The starting design is an 85-residue minibinder that lays its second helix across a rhodanese-like domain-containing protein from Veillonellaceae. All structures and binding effects described here are computed, not measured.

Target: MKKVFIALTILLSCYVSANANYQITDTLDSSATYIDIRSINAKERLGADMKGAIWVDPHSLMDINDFLKSADKKKKYIIFCSCPHEEYSTALAEMMNREGFENIFILKDGWDVISNHHLTVRRSLL

Starting design: DDNKELEYKIMKIMYKIMSKIAKILLSIIMWLIKKLIESSDDDDDDDDDEIDELIEILAILFVKFKKFVEFMKNMMKFFKHPDDD

Here is the predicted structure of the unmutated complex.
């Protein structure tokens, strides 16, 4: 009977663990670490990258797992994409939340904000 | 493009199968708990100890499997509309 209560507690904690610990922001923060979750096709089509941002390839299981396992979970992260409704950024934020990241932000209007603030470098076309 | 759409369809099928497996595993765990509770009035406790230990192991396995299913759910979002970002 005691192990049944332990098992039910374990199962219940799994069921109720889905509180979102990420926020949407419309402001830039120069102290934050920026995560670019745009696909390689989007990066090529847009022709520019954010200076200093860490790219995580959304189509690479290895890139995503390496980031989630190795990144400093206490840092402030601002995730951006060029996707509609911040879908890619939200998916990564949910993964980061489950991995115990403490300060997760999604940049509203992602790449448009980055490019409008002239924070970009042109990609090599050669 | 056609490859990315096929990858999404395959991932969607895999997610549905894995989600169904997770539901079956939970149903097995709940059935074992019900069986143990119904037999708690029995004086023979030896089988209850083995069932009790099995329930704990299956609960731990279920939590690990459910976490993986949720990871797959988020991975699928990257392939749903790969050219839209």

Residues belong to the binder unless marked as the target's. F71, M75 and F78 cover a hydrophobic patch around target I64 and M95, bordered by the charged target residues E94 and R98. The acidic tail reaches target S39, and both helices meet the target's N-terminal segment.

## Step 1: Positions 70, 85

The swaps are E to L at position 70 and D to Q at position 85. E70 forms a salt bridge with target R98, and D85 hydrogen-bonds to target S39. The pair is expected to enhance affinity and becomes the running best. L70 lies against target R98, which bonds to its backbone and to N74, while Q85 adds a bond to target S82. These gains may outweigh the salt bridges lost at positions 70 and 77.

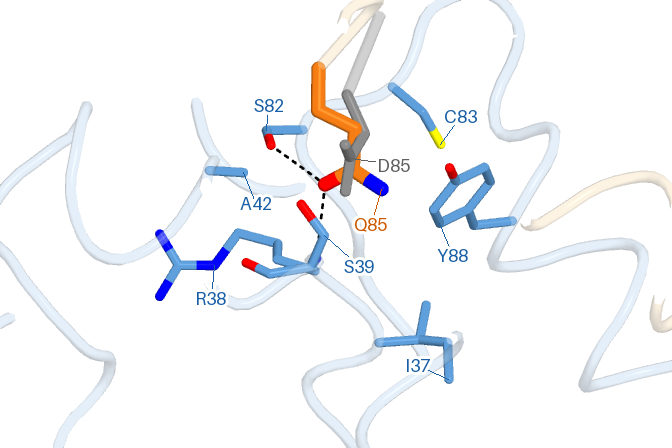
D to Q at position 85 (old side chain gray, new orange), with target S39, S82 and Y88 (blue). The close-ups each come from a single predicted structure, whose polar contacts are dashed; some don't hold up in repeat predictions, and the text doesn't count them.

## Step 2: Positions 77, 82, 83

Next come K to R at position 77, P to I at 82 and D to E at 83. K77 rests on target E87 and A91, P82 grazes target Y88, and D83 has no lasting partner. Affinity is expected to be greatly reduced. No reliable pose emerges, perhaps because proline helped shape the tail.

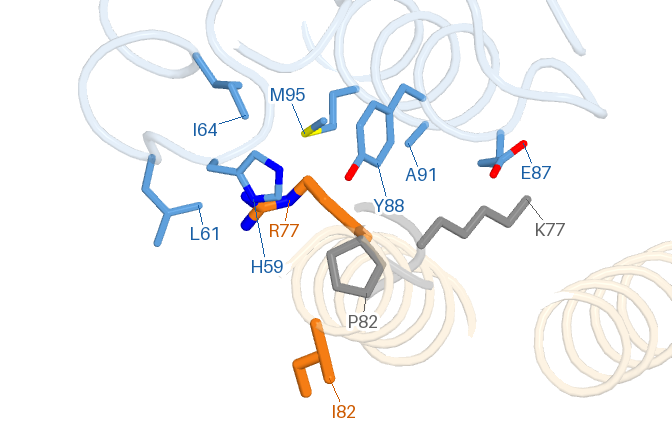
K to R at position 77 and P to I at 82, with target H59, Y88 and A91.

## Step 3: Positions 67, 77, 78

This step combines K to H at position 67, K to A at 77 and F to I at 78. The lysines meet target E99 and A91, respectively; F78 fills a pocket of target I37, P58, I64, Y88, A91 and M95. A large reduction in affinity is expected. The binder cannot be placed confidently, possibly for want of the aromatic ring.

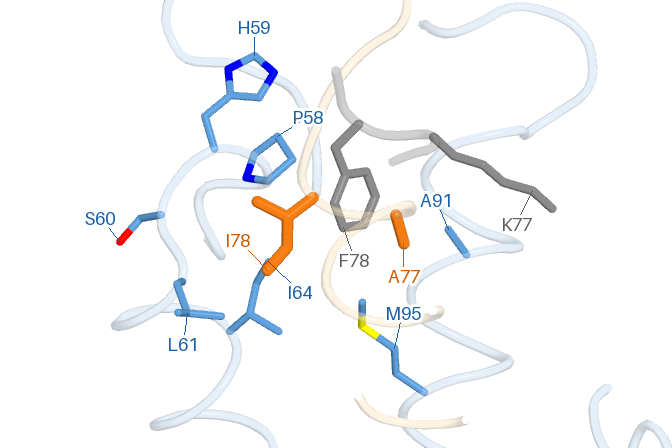
F to I at position 78 and K to A at 77, overlaid on the earlier pose beside target P58, I64 and A91.

## Step 4: Positions 36, 55, 71

The swaps are L to E at position 36, I to V at 55 and F to Y at 71. L36 and I55 lie by target V4; F71 covers target L61, I64 and M95. Expected affinity is about unchanged, so the running best stays. Y71 hydrogen-bonds to target N65, which may offset its diminished hydrophobic packing.

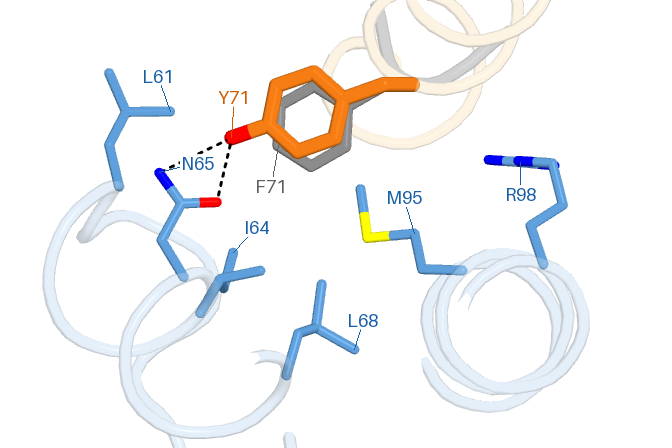
F to Y at position 71, with target L61, N65 and M95.

## Step 5: Positions 4, 67, 79

Here K to H at positions 4 and 67 accompanies F to Y at 79. K4 and F79 touch target H59, and K67 pairs with target E99. This is expected to enhance affinity, and all three swaps enter the running best. H4 and Y79 still meet target H59, while H67 loses the salt bridge. The benefit may be indirect: D2, the H81 backbone and D83 now bond to target N41, Y88 and S39, respectively.

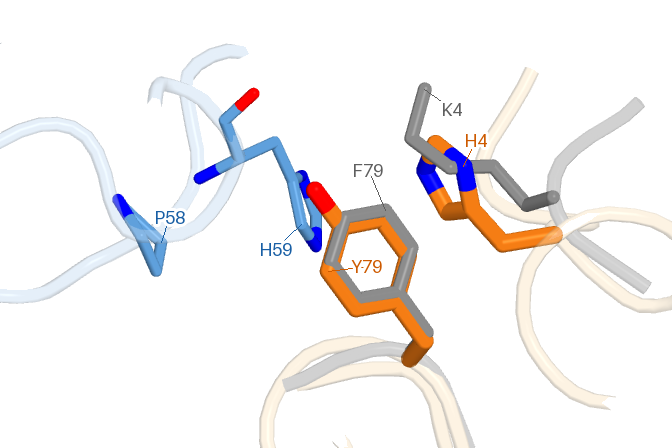
F to Y at position 79 and K to H at 4, with target P58 and H59.

## Step 6: Positions 56, 72, 78

Next are E to L at position 56, M to N at 72 and F to I at 78. E56 grazes target I6, M72 has no steady partner, and F78 occupies its pocket. The set is expected to reduce affinity. L56 gains packing, but I78 loses target I37, I64 and M95, suggesting that isoleucine is too short.

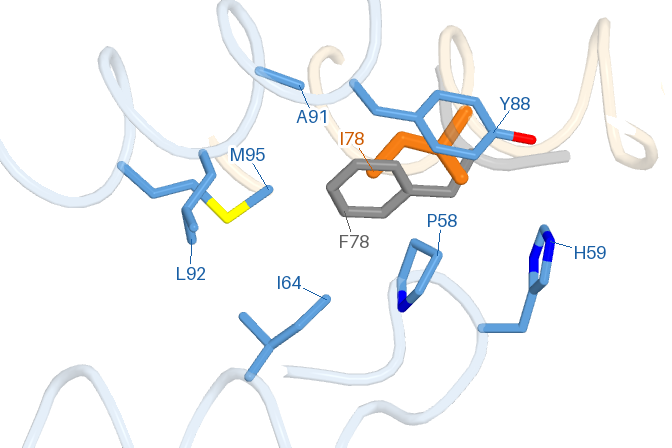
F to I at position 78, with target P58, I64 and Y88.

## Step 7: Positions 56, 74, 84

E to L at position 56 returns, with N to S at 74 and D to N at 84. E56 and D84 make only glancing contacts; N74 hydrogen-bonds to target E94 and R98. Affinity is expected to hold steady, and nothing carries forward. S74 keeps both bonds, which probably explains the tolerance.

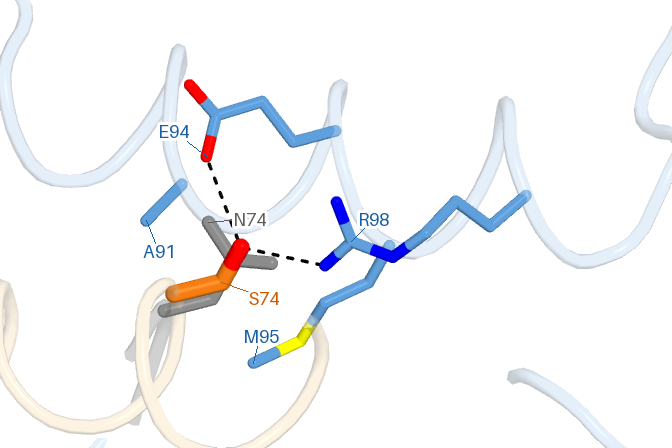
N to S at position 74, with target E94 and R98.

## Step 8: Positions 59, 62, 83

The swaps are A to L at position 59, F to Y at 62 and D to E at 83. A59 brushes target I10, F62 lacks stable contacts, and D83 bonds to target S39. Reduced affinity is expected. L59 and Y62 both reach target L11, but E83 loses the bonds to target S39, perhaps because it is one carbon too long.

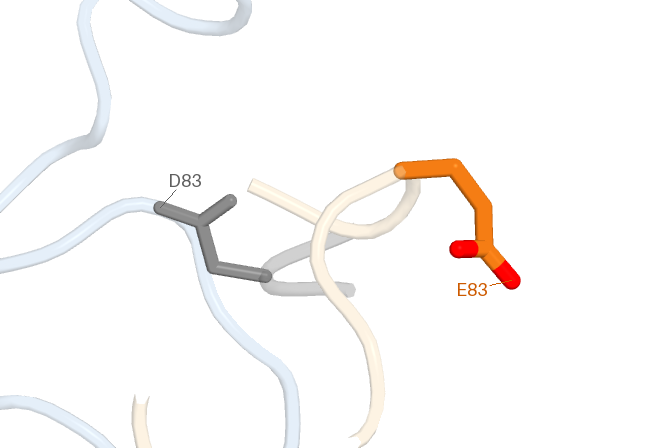
D to E at position 83, with the old binder overlaid on the new pose.

## Step 9: Positions 70, 74, 82

This step brings L to V at position 70, N to M at 74 and P to I at 82. L70 and N74 engage target R98; P82 grazes target Y88. Together they are expected to reduce affinity sharply. M74 cannot reproduce asparagine's hydrogen bonds, and V70 loses the backbone bond to target R98, both plausible costs.

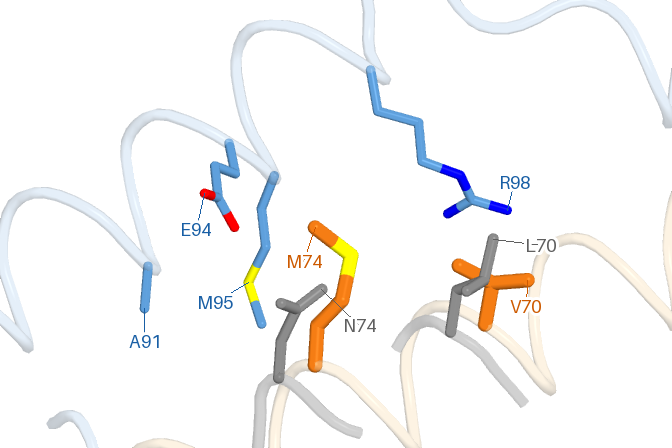
N to M at position 74 and L to V at 70, with target E94 and R98.

## Step 10: Positions 26, 55, 78

L to R at position 26 joins I to N at 55 and F to M at 78. L26 contacts target L11, I55 skims target A7, and F78 fills the pocket. Affinity is expected to be much reduced. M78 retains most pocket contacts, but R26 leaves target L11 and the binder shifts. Polar residues may suit that hydrophobic target helix poorly.

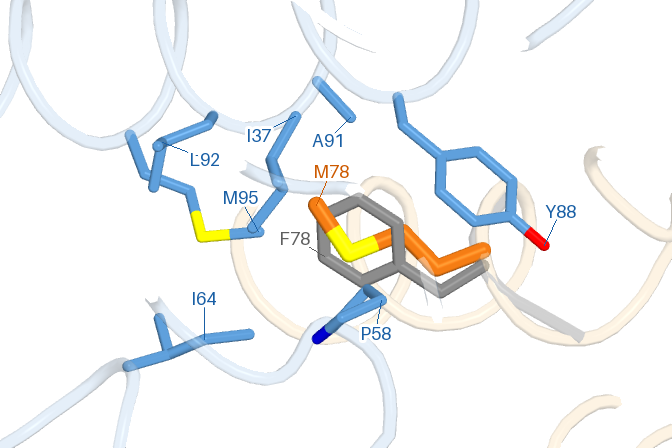
F to M at position 78, with target I37, I64 and Y88.

## Step 11: Positions 78, 81

F to I at position 78, the pocket residue, comes with H to V at 81, whose backbone bonds to target Y88. The pair is expected to reduce affinity. V81 trades that bond for packing against target E87 and Y88, apparently too little to compensate for an underfilled pocket.

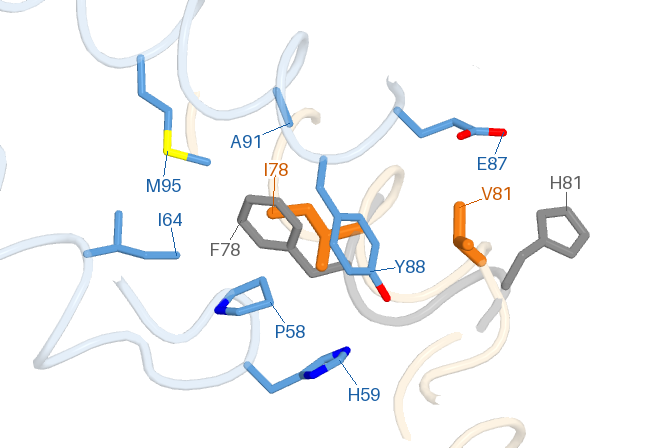
F to I at position 78 and H to V at 81, with target P58, E87 and Y88.

## Step 12: Positions 4, 71, 85

The swaps are H to Q at position 4, F to W at 71 and Q to N at 85. The old residues touch target H59, the hydrophobic patch and target S82, respectively. A reduction in affinity is expected. Q4 bonds to target H59, W71 loses target I64, and N85 moves to target S39. Bonds lost at D2 and H81 may contribute.

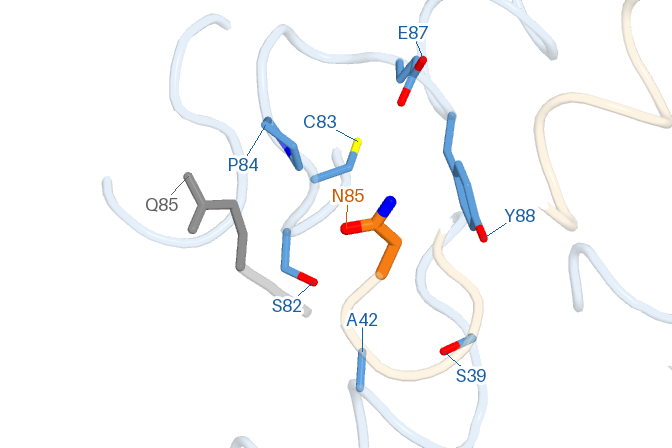
Q to N at position 85, the old binder overlaid on the new pose, with target S39, S82 and Y88.

## Step 13: Positions 1, 74, 75

Next come D to Y at position 1, N to R at 74 and M to I at 75. D1 brushes target N41, N74 links target E94 and R98, and M75 covers the patch. These are expected to reduce affinity greatly. I75 keeps the same partners, and R74 forms a salt bridge with target E94. However, R74 may repel nearby target R98, which loses contact with L70.

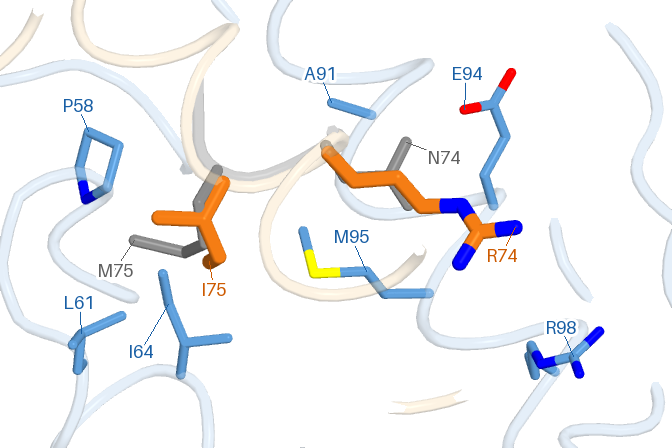
N to R at position 74 and M to I at 75, with target I64, E94 and R98.

## Step 14: Positions 1, 4, 74

This step combines D to E at position 1, H to F at 4 and N to H at 74. D1 skims target N41, H4 meets target H59, and N74 bonds to target E94 and R98. Strongly reduced affinity is expected. F4 preserves its contact, but H74 packs without either hydrogen bond, a likely cause.

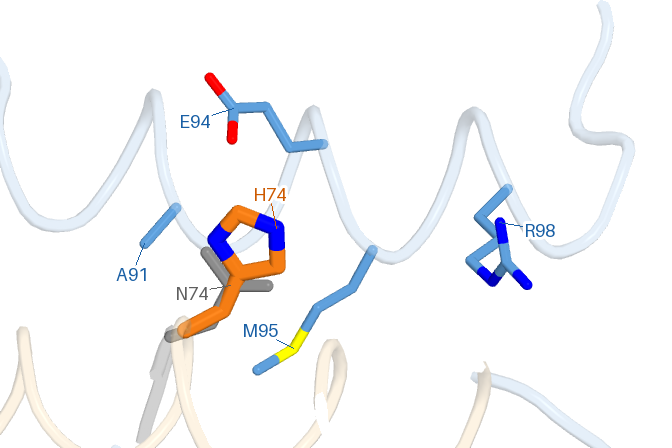
N to H at position 74, with target E94, M95 and R98.

## Step 15: Positions 78, 84

F to I at position 78 is paired with D to N at 84. F78 fills the pocket, while D84 grazes target R45 and S82. This is expected to reduce affinity steeply. I78 again reaches only part of the pocket, and N84 meets target P84. The contacts do not explain why the penalty exceeds that of step 11.

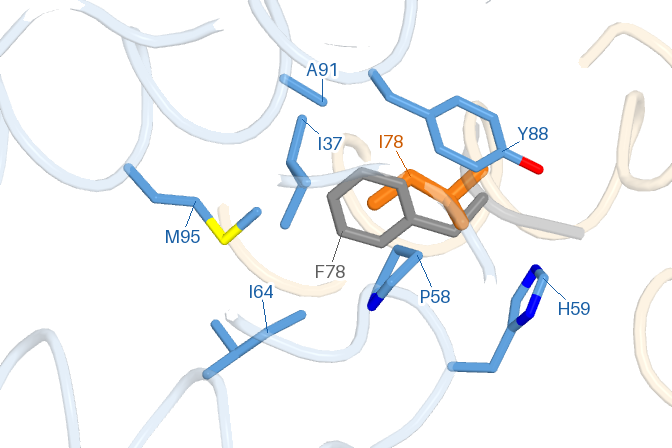
F to I at position 78, with target I37, P58 and M95.

## Step 16: Positions 62, 78, 79

The swaps are F to V at position 62, F to M at 78 and Y to E at 79. F62 has no steady partner, F78 sits in the pocket, and Y79 leans on target H59. Expected affinity is greatly reduced. V62 reaches target L11 and M78 keeps the pocket contacts, but E79 scarcely meets target H59. Flexible chains may be poor replacements for rigid rings here.

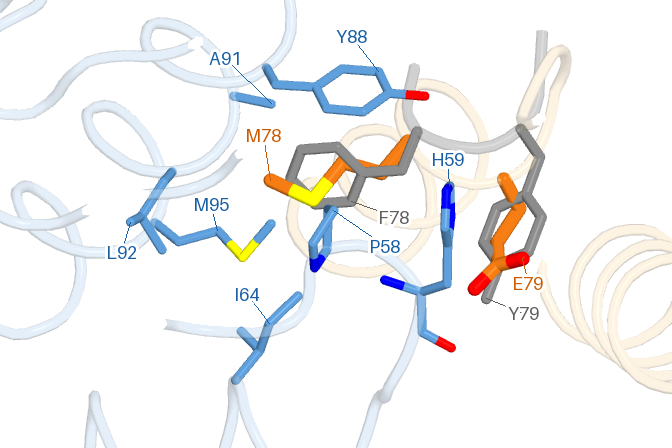
F to M at position 78 and Y to E at 79, with target H59, I64 and Y88.

## Step 17: Positions 71, 74, 78

F to W at position 71 accompanies N to S at 74 and F to I at 78. Both phenylalanines touch target I64, and N74 bonds to target E94 and R98. The combination is expected to reduce affinity. S74 preserves the bonds, but neither W71 nor I78 reaches target I64, so poorer packing is the likelier cause.

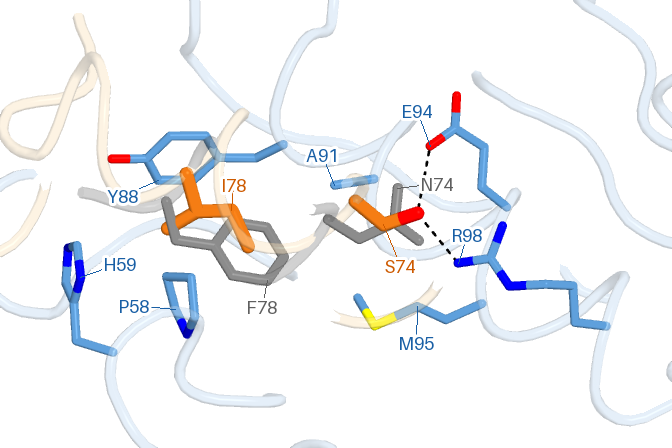
F to I at position 78 and N to S at 74, with target Y88, E94 and R98.

## Step 18: Positions 2, 59, 74

Next are D to S at position 2, A to L at 59 and N to M at 74. D2 bonds to target N41, A59 brushes target I10, and N74 bridges target E94 and R98. A large reduction in affinity is expected. L59 gains target A7 and L11, but hydrogen bonds lost at positions 2 and 74 probably matter more.

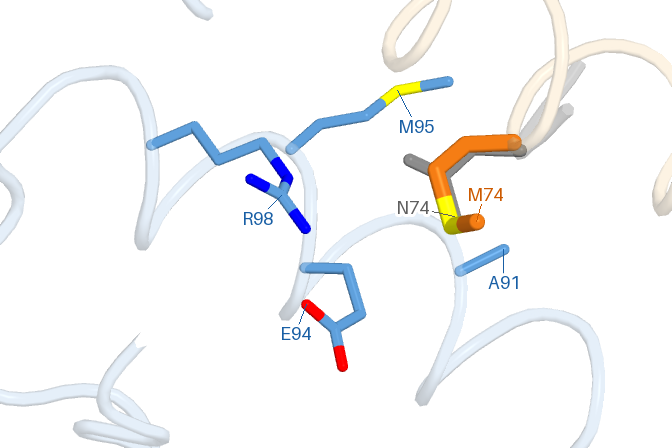
N to M at position 74, with target A91, E94 and R98.

## Step 19: Positions 55, 59, 85

The swaps are I to V at position 55, A to P at 59 and Q to E at 85. I55 and A59 skim the target's N-terminal helix; Q85 shares a backbone bond with target S82. They are expected to reduce affinity. Packing on that helix grows, but E85 loses the bond, and proline may distort the binder's second helix.

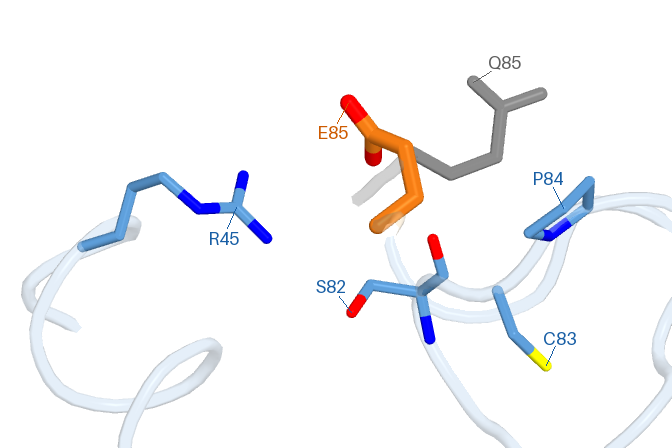
Q to E at position 85, with target R45, S82 and P84.

## What the target favors

The overall best is the step 5 design, which includes the swaps from step 1. Its pose is confidently predicted, and its five swaps together are expected to enhance affinity greatly over the start.

Final design: DDNHELEYKIMKIMYKIMSKIAKILLSIIMWLIKKLIESSDDDDDDDDDEIDELIEILAILFVKFKHFVLFMKNMMKFYKHPDDQ

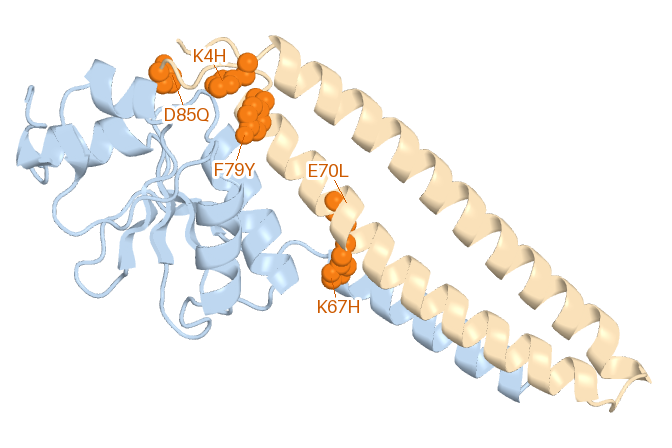
The final complex, with the target pale blue, the binder pale orange and the changed side chains as orange spheres.

The predictions favor a hydrophobic core of F71, M75 and F78 against the patch around target I64 and M95. Tyrosine appears tolerable at 71, but every variant with isoleucine or methionine at 78 fares worse. Position 74 suits a small polar residue, asparagine or serine, that bonds to both target E94 and R98, with L70 alongside. At the edges, the favored design places H4 and Y79 against target H59, and D2 and D83 by target N41 and S39.

Because swaps always come in groups, individual preferences remain inferences. With that caution, the predictions argue against bulky or positive residues at 74, lengthening D83, replacing P82, and trading core contacts or hydrogen bonds for extra packing on the target's N-terminal helix.